# Mutating a minibinder against a Streptococcus chemotaxis protein

The target was a chemotaxis protein from Streptococcus, possibly a single domain of it: MAKIEATKMGAETLRKLASDLKNSNDNLQICSNTLKSSILGLDNLGDFSVQIMDIVEQIAASQVQGSESVEQLCGRLNTLATKIESICDSL

The starting binder had 66 residues: SDRLERIYSSLSILLSNSPYFSEVVKERIFRLLYYAVRYDENPTEENRRAAHEAFRALTEALREDR

Nothing was measured in the laboratory; all structures and effects on binding were computed.

1. The binder mutation L33→V amounted to a predicted downgrade from the starting design, which remained the template, the best design so far. In helix 2, L33 had only grazed target L35, I39 and I52. Valine gave no reliable model of the complex, perhaps because its shorter side chain fell further short of this hydrophobic patch.

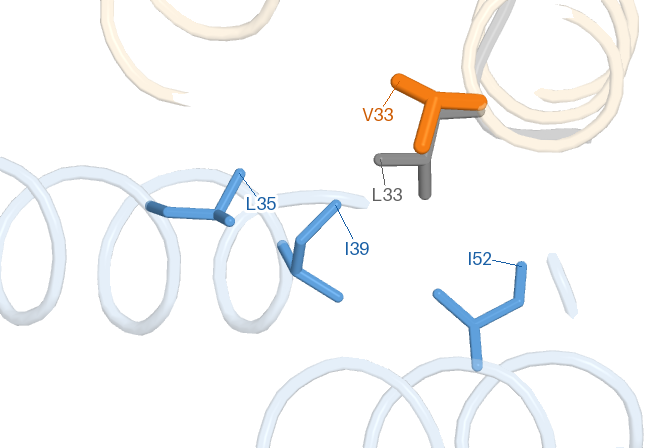
Binder L33→V beside target L35, I39 and I52, with the old side chain gray, the new one orange and target residues blue. In every panel, a dashed line is a polar contact in that particular model; some don't hold up in repeat predictions, and the text doesn't count them.

2. Carrying S18→H, the design was predicted to bind more weakly than the template. This loop serine had hydrogen-bonded to target S62. A bulky imidazole may have been unable to replace the small hydroxyl, although the new binding mode was too uncertain to tell.

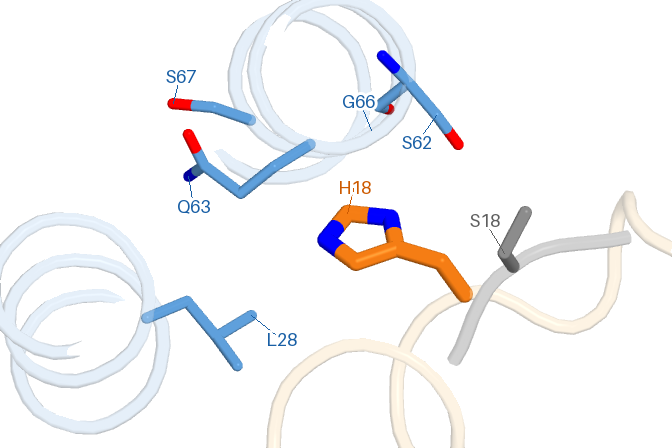
Binder S18→H with target L28, S62, Q63, G66 and S67.

3. Compared with the template, the design carrying L14→N and F55→L showed a computed loss of affinity. L14 in helix 1 had contacted target C31, S32, L35, I59 and Q63, while F55 in helix 3 had met target F48, Q51 and I55. The mutant could not be placed reliably. A polar amide probably suited the largely hydrophobic surroundings of L14 poorly, but neither mutation was tested alone.

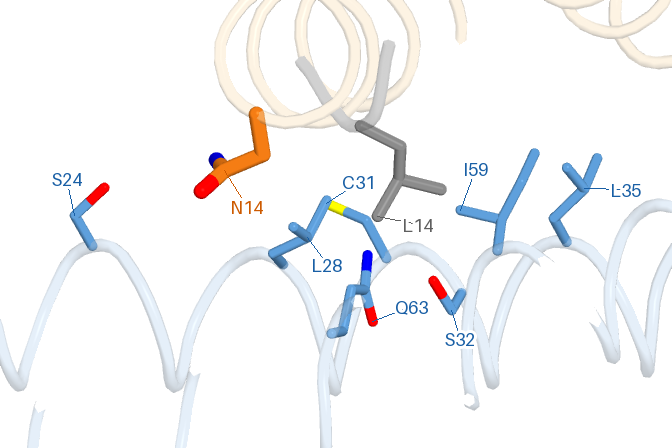
Binder L14→N among target C31, S32, L35, I59 and Q63.

4. With L33→F, predicted binding rose sharply, and this design became the template. Where leucine had scarcely reached the target, the phenyl ring rested against its I39, I52 and V56. Binder L11, F21 and L32 also gained contacts with target L35, S62 and I55, respectively. Together with the valine result, this suggested room that a larger hydrophobic side chain could fill.

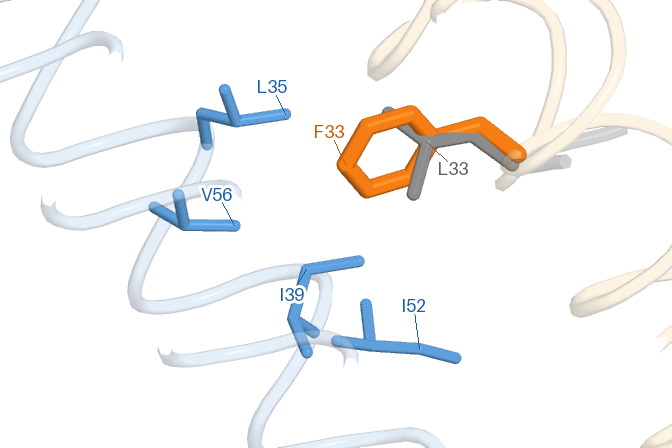
Binder L33→F with target L35, I39, I52 and V56.

5. Against the target, the A51→F design was predicted to perform far worse than the template. The methyl group of A51, in helix 3, had lain against target F48. No dependable complex emerged with phenylalanine, plausibly because a second ring overcrowded that spot.

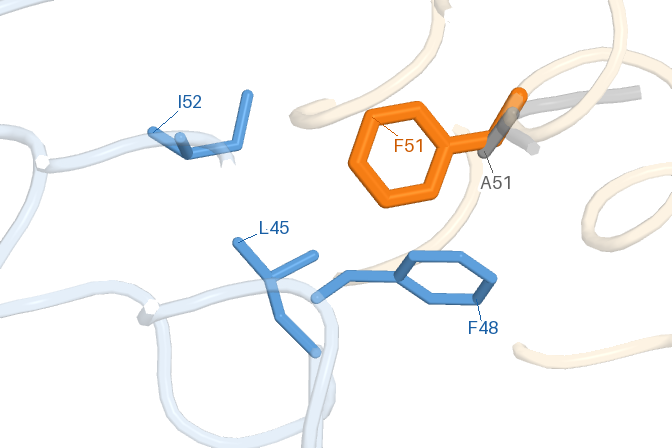
Binder A51→F near target L45, F48 and I52.

6. P19→T was a neutral mutation for modelled binding, and the template was kept. Neither residue at this loop position made a lasting contact with the target. Binder R3 lost its hydrogen bond to the backbone of target G41, and binder R6 its contact with target T34, at no apparent cost.

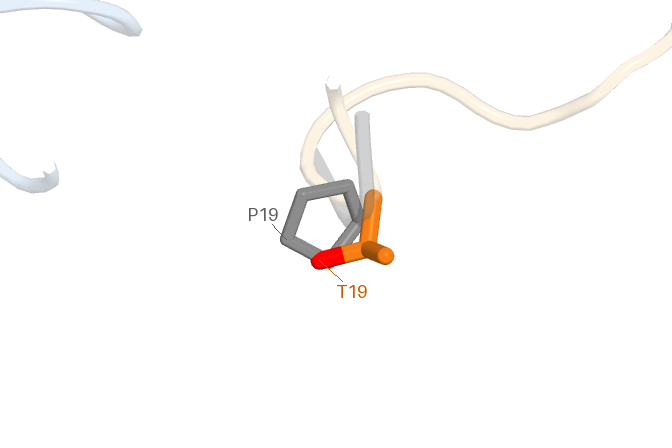
Binder P19→T, with no target residue close enough to draw.

7. Carrying Y39→G and F55→Q, the design was predicted to be a stronger binder, and it replaced the template. Glycine gave up the tyrosine's contact with target L45. Q55 stayed against target F48, left target I55 and hydrogen-bonded to target Q51, which phenylalanine's side chain could not do. Binder I7 also exchanged target L35 for I39 and L42. The new bond may have helped, but the two mutations' contributions could not be separated.

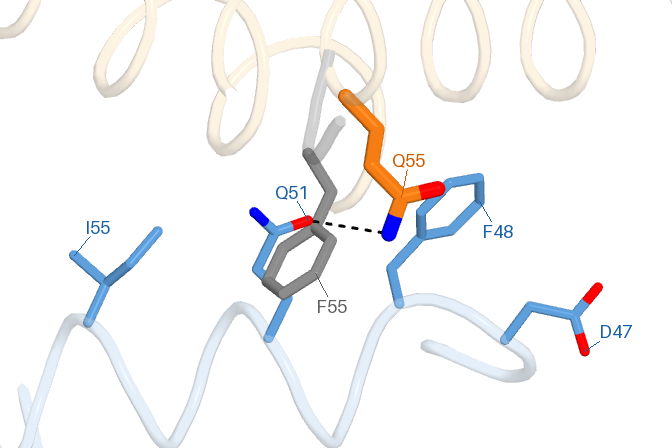
Binder F55→Q with target D47, F48, Q51 and I55.

8. Relative to the template, the design with D40→Y and R48→M lost predicted affinity. D40 in helix 2 had hydrogen-bonded to the backbone of target loop residues D43 and N44; tyrosine bonded to that of target L42 instead and reached target L45. Binder M48 leaned on target F48, which arginine had only brushed, while binder I7 lost target L42. These contacts did not clearly explain the decline.

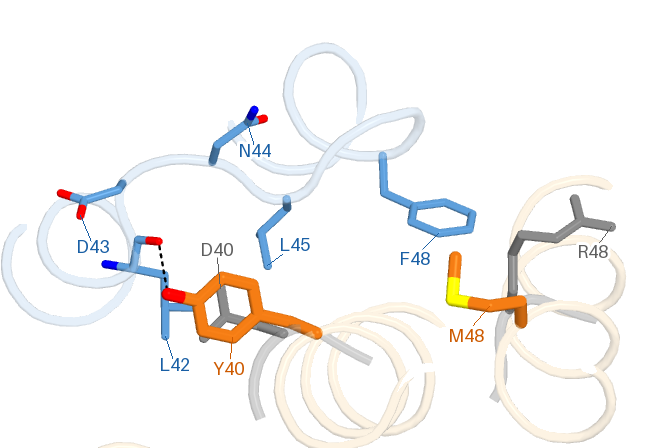
Binder D40→Y and R48→M with target L42, D43, N44, L45 and F48.

9. With A51→G, predicted binding fell sharply. Glycine kept only a faint contact with target F48, and binder V37 lost target L42, although binder H52 gained a hydrogen bond to target D47. Since phenylalanine had also fared badly, alanine seemed to offer the size this site needed, and it also favors a helix more than glycine does.

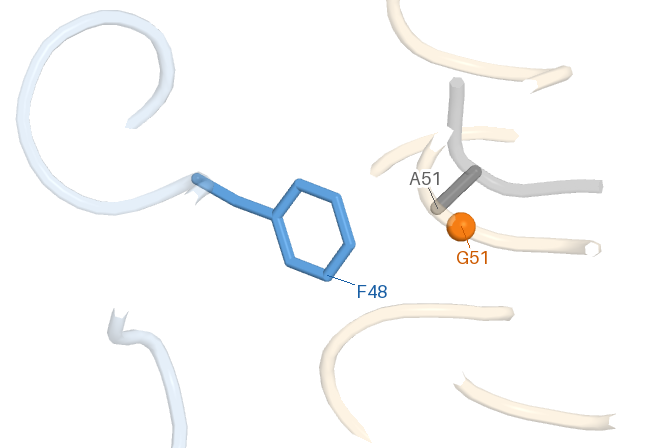
Binder A51→G beside target F48.

10. The R48→Y design performed far worse than the template in the prediction. R48 in helix 3 had made only a marginal contact with target F48, and tyrosine left the binder's placement unresolved. Losing so light a contact did not explain so large an effect; a rigid ring may have been hard to accommodate.

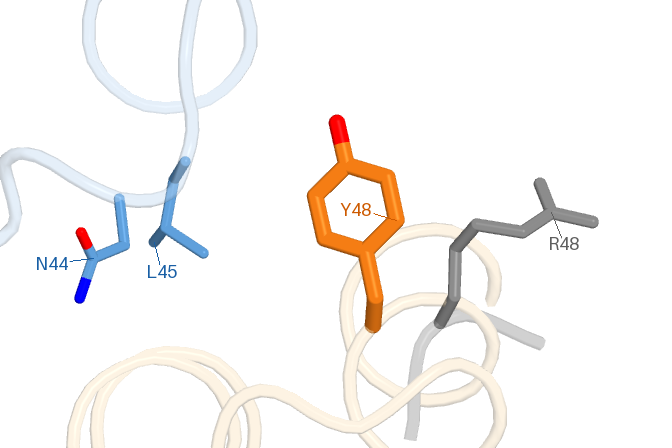
Binder R48→Y near target N44 and L45.

11. Together, I7→Q and H52→R were a large downgrade to computed binding. I7 in helix 1 had nestled against target S38, I39 and L42, and H52 in helix 3 against target F48. No trustworthy arrangement was found for the mutant. Either an amide or a positive charge could have disturbed these mostly nonpolar contacts.

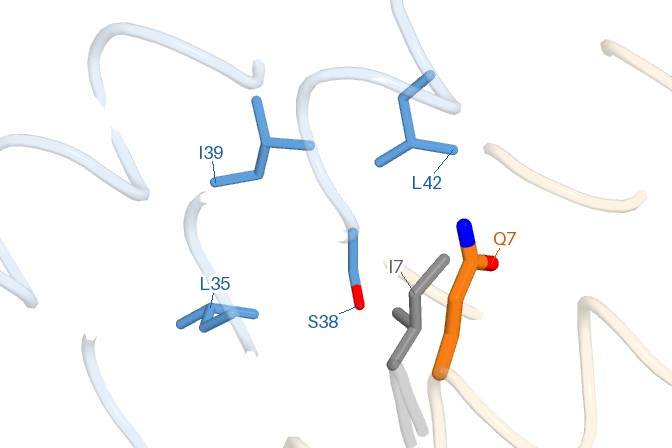
Binder I7→Q with target L35, S38, I39 and L42.

12. Carrying I13→W, the design was expected to bind much more weakly than the template. I13 in helix 1 had touched target C31, whereas the tryptophan design had no well-defined binding mode. The indole was possibly too large for the space beside the target helix.

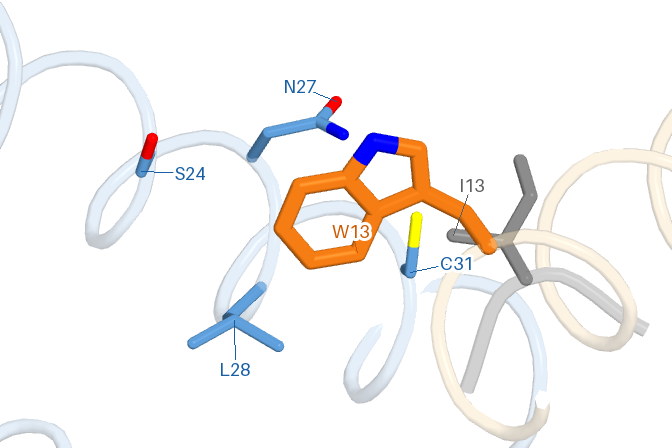
Binder I13→W with target S24, N27, L28 and C31.

13. Compared with the template, the design carrying R6→E and A36→V showed essentially unchanged predicted affinity and was not carried forward. E6 kept the arginine's contact with target T34 and added a hydrogen bond to target S38. V36 in helix 2 retained target F48 and reached target I52, but binder V37 lost target L42. The added contacts brought no net benefit.

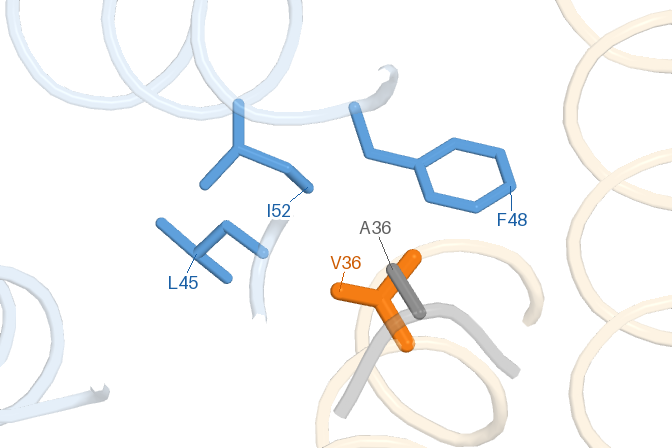
Binder A36→V with target L45, F48 and I52.

14. With I7→Y and L14→V, modelled binding dropped steeply. Binder I7 had met target S38, I39 and L42, and binder L14 had bridged target C31, S32, L35 and I59; the new contacts could not be established. Tyrosine may have been too bulky, or valine too short and too poor a helix former.

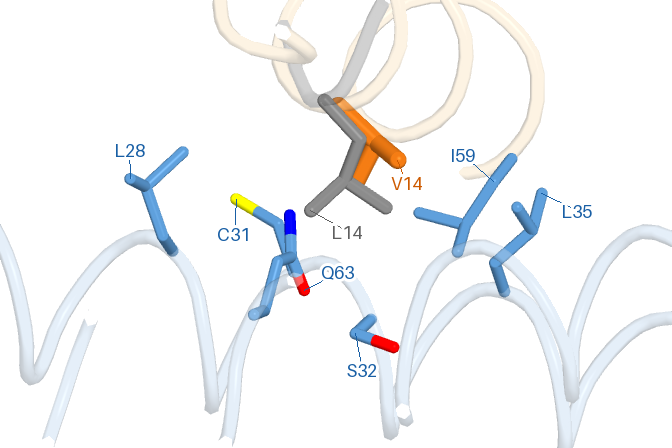
Binder L14→V among target C31, S32, L35 and I59.

15. Against the target, the design with R3→L and A36→L was computed to fare far worse than the template. Binder R3 had lain along target S38, G41 and L42, hydrogen-bonding to the G41 backbone, while binder A36 had touched target F48. The mutant yielded no convincing complex. Design 6 had lost that bond harmlessly, so crowding at position 36 or loss of arginine's other contacts seemed likelier causes.

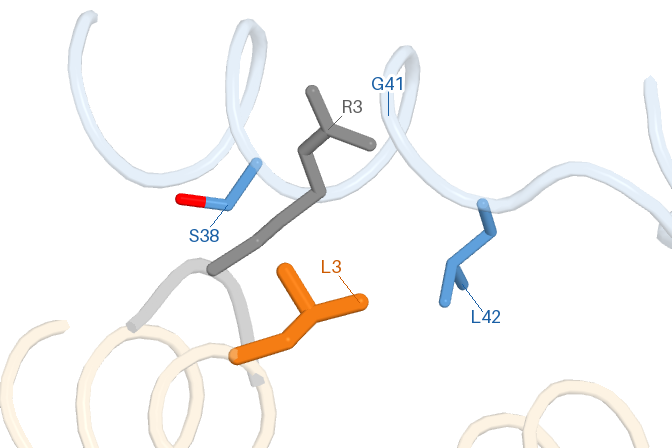
Binder R3→L beside target S38, G41 and L42.

16. D40→A amounted to a predicted upgrade to binding and entered the template. Aspartate had contacted target L42 and N44 and bonded to the loop's backbone, whereas alanine merely skimmed target N44 and L45. Binder R3 also lost its bond to target G41. The contacts did not account for the gain; alanine may have steadied helix 2 or avoided burying a charge near target D43.

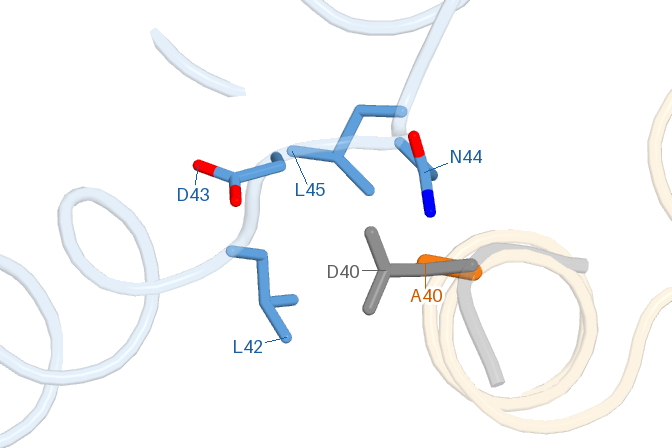
Binder D40→A with target L42, D43, N44 and L45.

17. Carrying A36→P, the design was predicted to be a far weaker binder than the template. Proline kept target F48 and added target I52, and other contacts appeared, although binder L11 lost target L35. The cause more probably lay in the backbone, since proline lacks an amide hydrogen and could have strained helix 2.

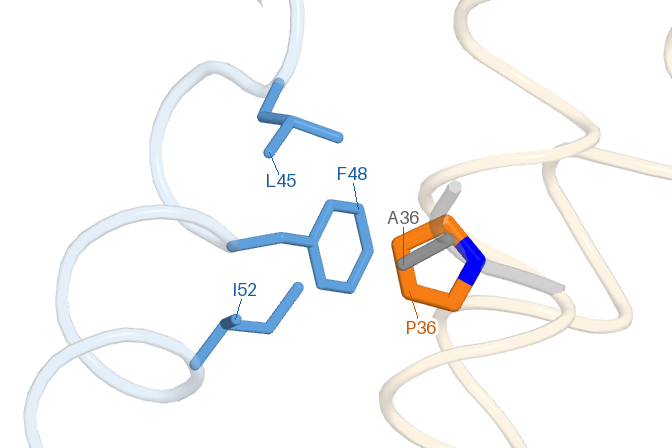
Binder A36→P with target L45, F48 and I52.

Design 16 was the best overall, combining L33→F, Y39→G, F55→Q and D40→A, and was predicted to bind far better than the starting binder.

Its sequence was: SDRLERIYSSLSILLSNSPYFSEVVKERIFRLFYYAVRGAENPTEENRRAAHEAQRALTEALREDR

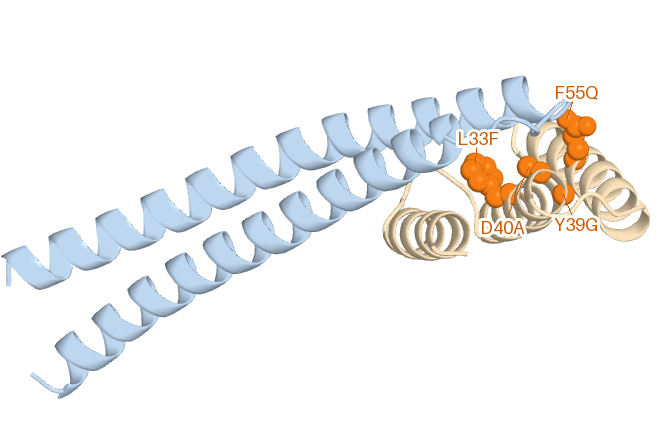
The final complex, with the target pale blue, the binder pale orange and side chains that differ from the start as orange spheres.

The predictions favored a largely hydrophobic interface with closely matched side-chain sizes. The clearest gain came from phenylalanine at binder position 33, which in the final design met target I39, I52, I55 and V56. Along helix 1, they favored keeping aliphatic I7 against target I39 and L42, I13 against target C31, and L14 against target L35 and I59, although positions 7 and 14 were changed only in double mutants.

Target F48 was surrounded by binder L32, A36, A51, H52 and Q55. Here the predictions preferred alanine at 51 and a small residue at 36, where valine was tolerated alongside R6→E. Glutamine at 55, bonded to target Q51, was favored together with glycine at 39. Beside the target loop, alanine at 40 was preferred to aspartate. The changes to avoid were shortening residue 33, placing bulky rings at 13, 18, 48 or 51, and introducing glycine at 51 or proline at 36.